Q: What surface does the minibinder cover on its target, a thioredoxin-like fold domain-containing protein from Chloroflexota?

Target sequence: MKQVLRVYVAEDCPGCVEACDTAFRIEQDYPHVSVQVIDVEKTSEAIPEEVFATPTYILNNRIVSLGNPGPTDIARWMQNPQSA

Starting binder sequence: MYRLTLEAVVPASKKERKKVKKRIKRGIERIAKQYDIDIELVEEEVDDKKEYFALTYEFIYNEELLGAGEPRYQSLRGVPGGRLRVNLEKLSN

A: The binder's first helix lies across the target's acidic E49 and E50 and hydrophobic F52 and I63. Its fourth strand runs beside target residues A53 to T56, near C13 and L66, while a loop reaches target R76. All structures and outcomes here are computed, not measured. Each variant is compared with the reference, the best design so far.

Q: The first variant has I24L and S75L. Binder I24 rests on target F52, while S75 touches target C13 and pairs backbones with T54. Is the binder predicted to become less sticky?

A: Yes, much less, and the model cannot place it reliably. Leucine may crowd the serine's site, though I24L could also contribute.

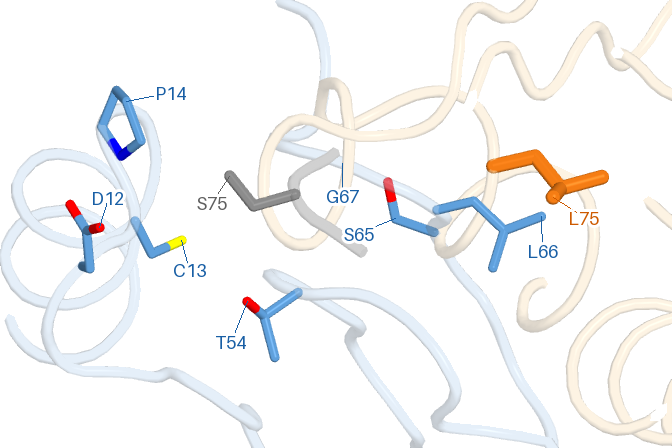
S75L near target C13 and T54, overlaid on the reference pose, with the old side chain gray, the new one orange and target residues blue. Each close-up shows one of several predicted models, with close polar atoms joined by dashes; the text counts only contacts that most of the models share.

Q: Next are R72T and S75M. Binder R72 hydrogen-bonds to target S65 and forms a salt bridge with D73; S75 adjoins target C13. Does this outperform the reference in predicted binding?

A: No, it falls far short, with no dependable binding position. Threonine lacks arginine's reach and charge, and methionine is much larger than serine, so either could be responsible.

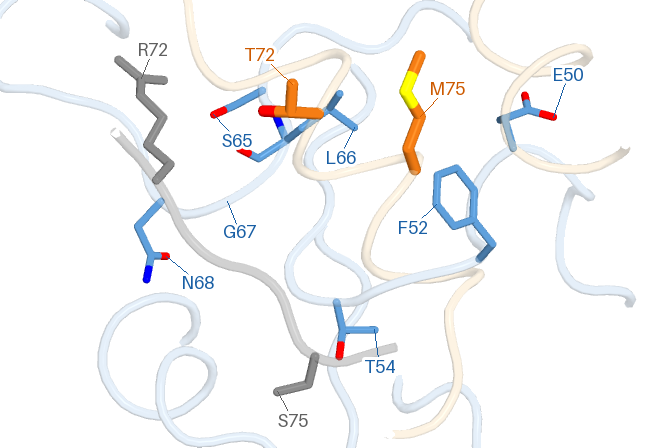
S75M and R72T overlaid on the reference pose, near target T54, S65 and L66.

Q: Take E16K with R77P. Binder E16 has no lasting target contact; R77 touches target V40, I47 and F52 and bonds to the backbone of V51 and F52. Is predicted binding worse?

A: No, it's better, and this becomes the reference. P77 nestles against target A10, V40, A53 and T54, and binder R23 gains a hydrogen bond to target F52's backbone. Proline may stiffen the loop while fitting this largely nonpolar patch. K16 stays clear of the target, but its share cannot be separated.

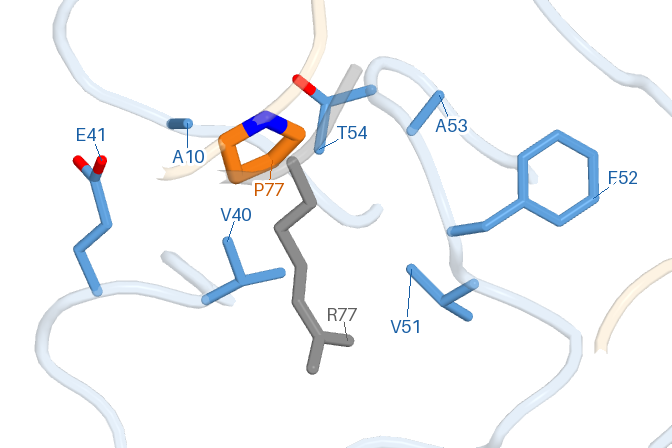
R77P among target A10, V40, A53 and T54.

Q: What about E64D, L66E and R72S? Binder E64 and L66 contact target R76, and R72 meets target S65, P69 and D73. Is the binder expected to be less sticky?

A: Yes, less sticky. D64 loses the salt bridge, E66 puts negative charge near target D73, and S72 just bonds to target L66's backbone. The lost charge pairs are a plausible cause.

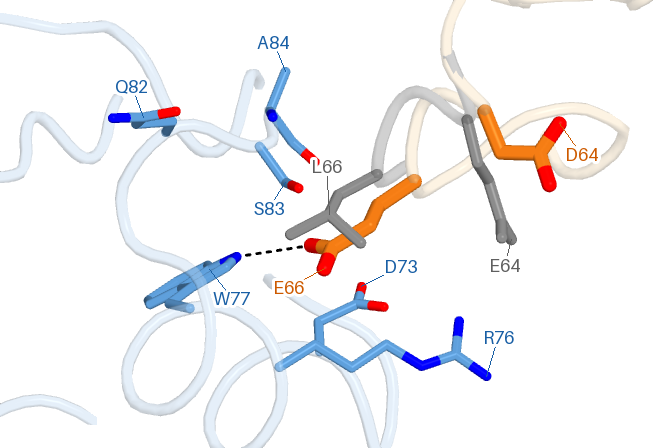
L66E and E64D near target D73 and R76.

Q: Now K16E, L66P and Y73E. Binder K16 is off the interface, L66 leans on target R76, and Y73 grazes target P55 and G67. Does the model have this outperforming the reference?

A: No, it underperforms badly. P66 only brushes target Q82, and E73 remains marginal. The contacts explain little; proline might distort the loop, or losing tyrosine might unsettle the strand.

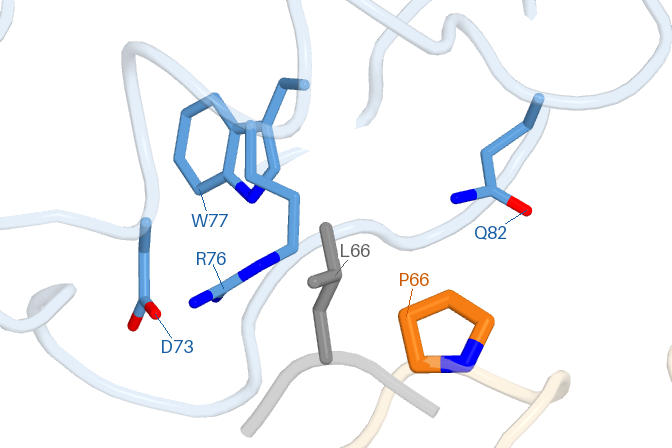
L66P near target R76 and Q82.

Q: Consider Q34M and Q74R. Binder Q34 hydrogen-bonds to target E50 and I63's backbone. Q74 lies among target A53, T54, L66 and G67, bonding to T56 and P55's backbone. Is computed binding worse?

A: Yes, worse. M34 merely touches target E50, R74 bonds to target L66's backbone instead, and binder R72 loses its salt bridge to target D73. Glutamine's amide both donates and accepts hydrogen bonds, which may suit these sites.

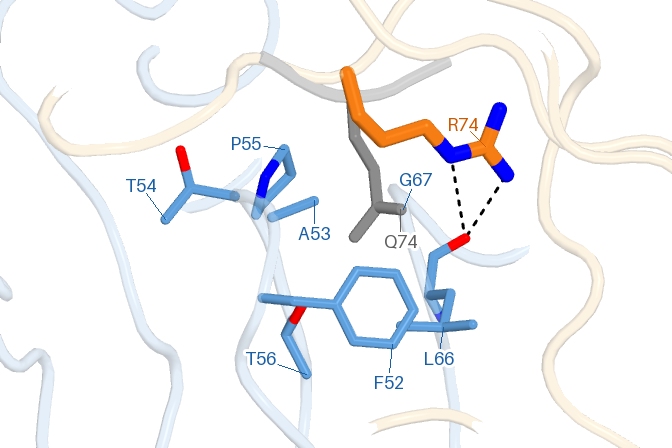
Q74R near target P55, T56 and L66.

Q: With Q74Y and S75I, replacing the binder's hydrogen-bonding partners for target T54, P55 and T56, does predicted stickiness drop?

A: Yes, sharply. Y74 keeps close contact but makes neither of glutamine's bonds, and I75 shifts toward target A10, losing the backbone pairing with T54. Together, the bulkier side chains probably dislodge the strand.

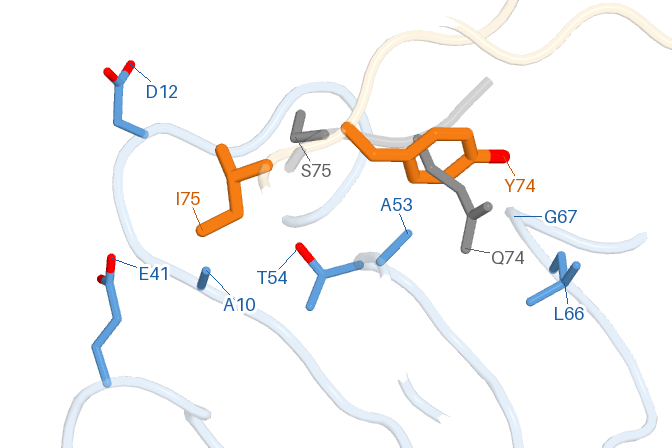
Q74Y and S75I near target A10, A53 and T54.

Q: Then I31K and G81I. Binder I31 sits against target E50, I63 and L66, and G81 skims target D12. Should this outperform the reference?

A: No, predicted binding is far weaker, and the binder's placement is uncertain. Lysine may bury a charge against hydrophobic residues, or isoleucine may strain a loop suited to glycine.

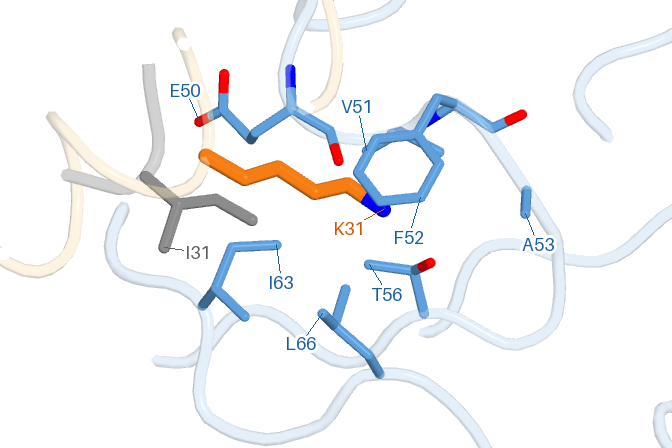
I31K overlaid on the reference pose, near target E50, I63 and L66.

Q: How about L66F and V86F? Binder L66 touches target R76, while V86 only just reaches target L66. Is modelled binding worse?

A: Yes, worse. F66 turns to target I63 and F86 meets target L66, but binder L6 loses target F52 and binder R26 loses its salt bridge with target E49. The rings may nudge the binder out of position.

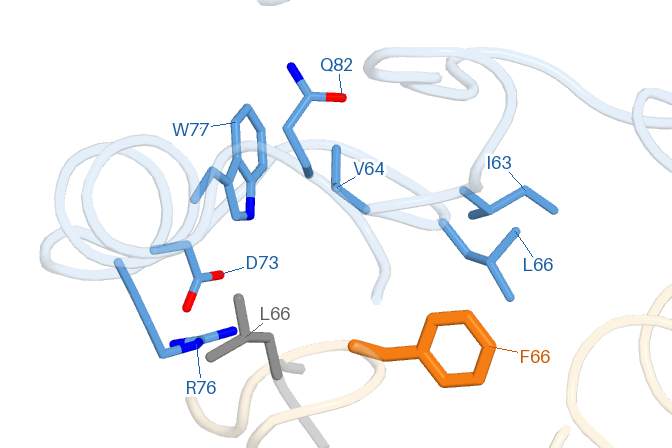
L66F near target I63 and R76.

Q: Next come I28L, E64D and Q74N. Binder I28 contacts target F52, E64 pairs with target R76, and Q74 bonds to target P55 and T56. Is the binder predicted to lose stickiness?

A: Yes, it is less sticky. L28 and D64 keep their partners, but N74 touches only target T54. Asparagine offers the same amide on a shorter arm, so reach is the likeliest problem.

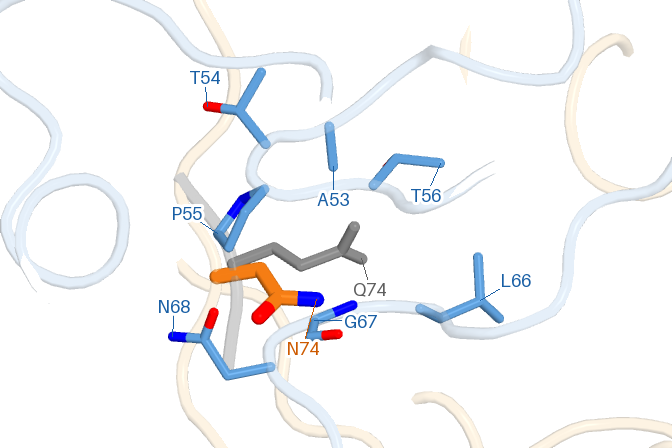
Q74N near target T54, P55 and T56.

Q: Take R30K and Y35F. Binder R30 forms a salt bridge with target E49; Y35 lies against target R62 and bonds to I63's backbone. Does this outperform the reference in the predictions?

A: No, they perform alike. K30 pairs with target E50 instead, and F35 retains target R62 and adds A84 without the hydrogen bond. Either positive residue seems acceptable here, and the tyrosine hydroxyl looks dispensable.

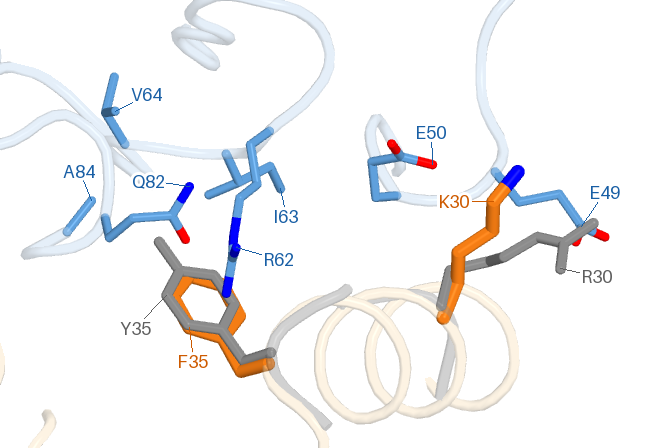
Y35F and R30K near target E49, E50 and R62.

Q: Now G27R and V86M. Binder G27 lightly contacts target E49, E50 and F52, and V86 grazes target L66. Is expected binding worse?

A: Yes, far worse, with no trustworthy arrangement of the complex. Despite the nearby acids, arginine may not fit where glycine lets the helix approach closely. V86M could contribute too.

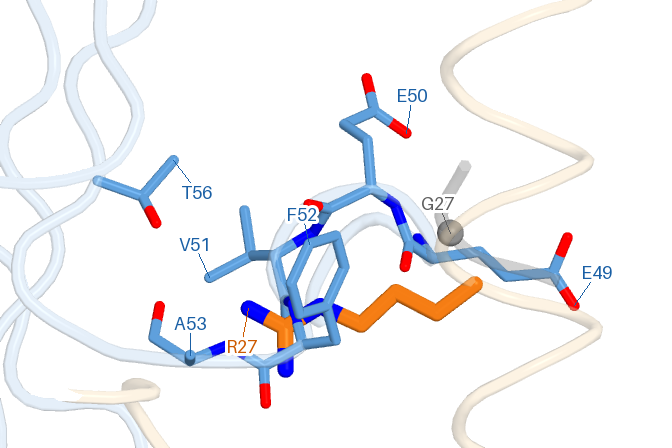
G27R overlaid on the reference pose, near target E49, E50 and F52.

Q: What about E64L, L66E and V86I? Binder E64 and L66 both meet target R76, and V86 is at the edge of target L66. Does computed stickiness fall?

A: No, it is about equally sticky. L64 loses contact, E66 touches target R76 and the like-charged D73, and I86 reaches target L66 more fully. The salt bridge at binder position 64 appears expendable, unless I86 compensates. This also points toward R72S in the earlier L66E variant's decline.

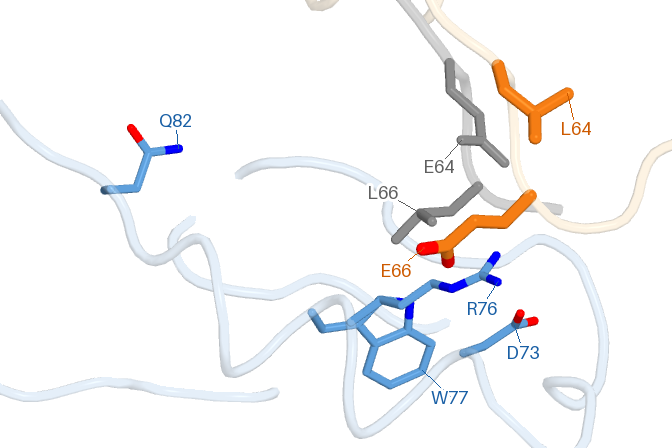
L66E and E64L near target D73 and R76.

Q: Consider L6F, R23Q and L76F. Binder L6 touches target F52, R23 bonds to that residue's backbone, and L76 brushes target F52 and A53. Is this predicted to outperform the reference?

A: No, they come out level. F6 spans target F52 and L66, and F76 meets target A53, but Q23 loses the bond and binder P77 slips off target A53 and T54. Gains and losses may cancel.

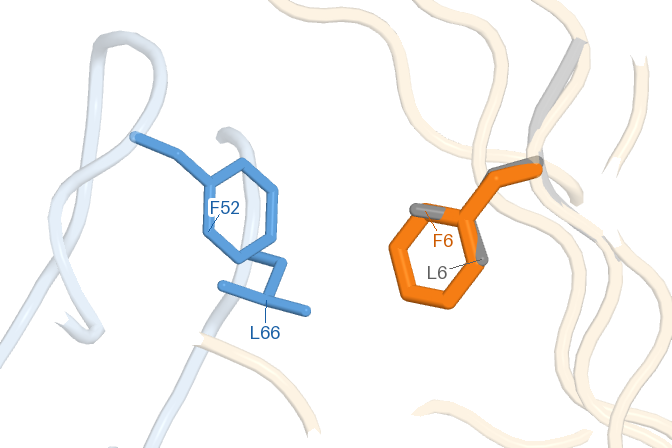
L6F beside target F52 and L66.

Q: Then Q74L and L76W. Binder Q74 bonds to target P55 and T56, while L76 has little contact with target F52 and A53. Is predicted binding worse?

A: Yes, worse. L74 keeps glutamine's neighbours without its hydrogen bonds, and W76 presses against target F52 and A53. As with the other replacements for Q74, filling the space seems not to make up for those bonds.

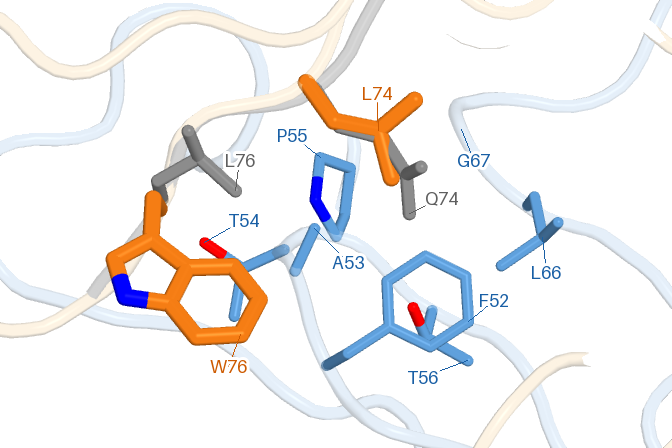
Q74L and L76W near target F52, A53, P55 and T56.

Q: Take Q34H, R72F and S75V. Binder Q34 bonds to target E50 and I63, R72 to target S65 and D73, and S75 to target T54. Does the model make the binder less sticky?

A: Yes, much less. H34 only skims target N61 and R62, and F72 lies on target L66 and G67 without polar bonds. V75 preserves serine's contacts, so the losses at the other positions may matter more.

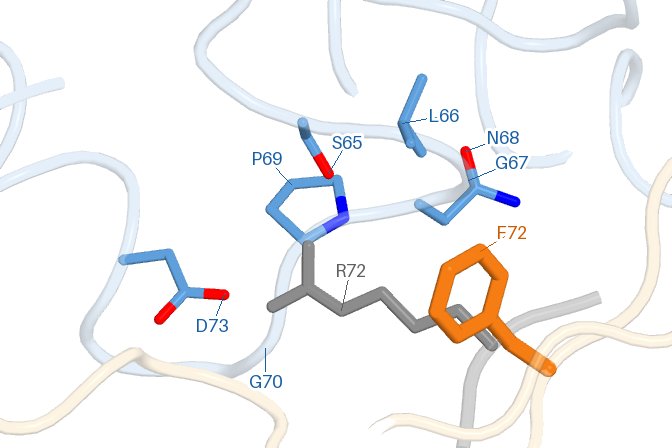
R72F near target S65, L66, G67 and D73.

Q: Now Y35K, E64P and P71T. Binder Y35 contacts target R62 and I63, E64 pairs with target R76, and P71 has no stable target contact. Does this outperform the reference in computed binding?

A: Yes, it outperforms and becomes the reference. K35 bonds to target I63's backbone despite the like charge of R62, P64 rests on target R76, and T71 stays clear. Binder L65 gains target I63 and V64, and binder Q34 bonds to target N61's backbone. Moving the proline may reshape the loop favorably, though no substitution is isolated.

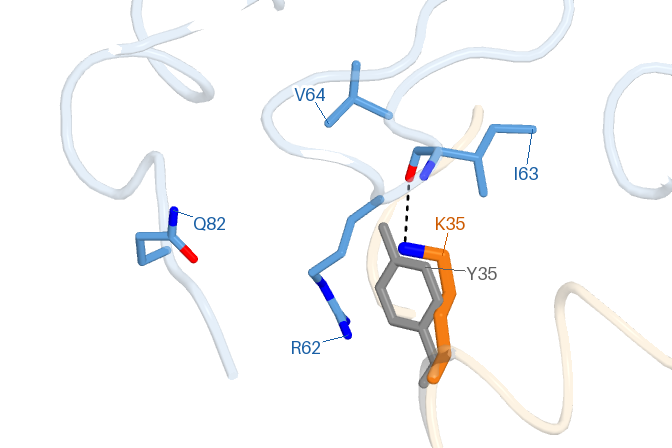
Y35K near target R62 and I63.

Q: What about R23K, E63D and S75K? Binder R23 bonds to target F52's backbone, E63 pairs with target R62, and S75 meets target D12, C13 and T54. Is modelled binding worse?

A: Yes, worse. K23 and D63 lose those bonds. K75 keeps target C13 and T54 and gains a salt bridge with E41, but binder Q74 loses its bond to target T56. A longer side chain may disturb its neighbour, though the other losses could suffice.

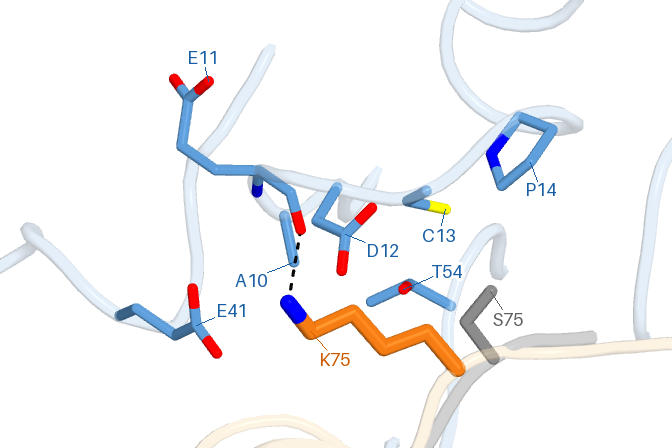
S75K near target C13, E41 and T54.

Q: Which design is best overall?

A: The one carrying E16K, R77P, Y35K, E64P and P71T. Its predicted binding is far better than the starting design's, with a confidently modelled interface.

Its sequence: MYRLTLEAVVPASKKKRKKVKKRIKRGIERIAKQKDIDIELVEEEVDDKKEYFALTYEFIYNEPLLGAGETRYQSLPGVPGGRLRVNLEKLSN

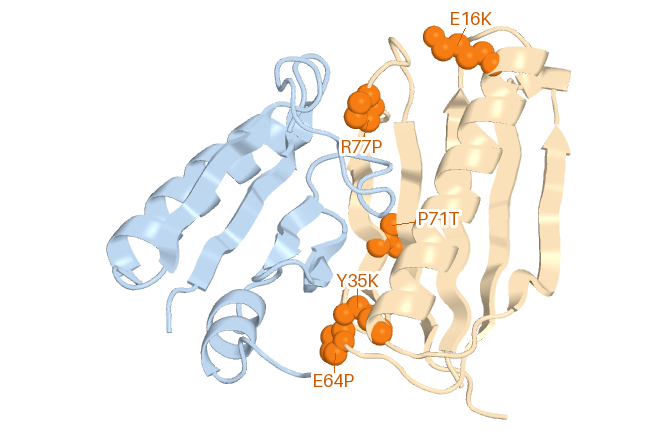
The final complex, with the target pale blue, the binder pale orange and the changed side chains as orange spheres.

Q: What does this target want from a binder?

A: The predictions favor a strand with precise polar contacts: glutamine at binder position 74 for target P55 and T56, small serine at 75 beside target C13 and T54, and arginine at 72 for target S65 and D73. They favor hydrophobic residues at binder positions 6, 24, 28 and 84 around target F52, isoleucine at 31 against target I63, and glutamine at 34 for target E50 and the backbone around R62. Both improved designs introduce a loop proline, at binder position 77 or 64, while positions 30 and 35 accept some variety.

Since substitutions come in groups, the cautions are inferences. The predictions argue against enlarging binder G27, S75 or G81, putting charge at 31 or proline at 66, and trading away the hydrogen bonds of Q34, R72 or Q74.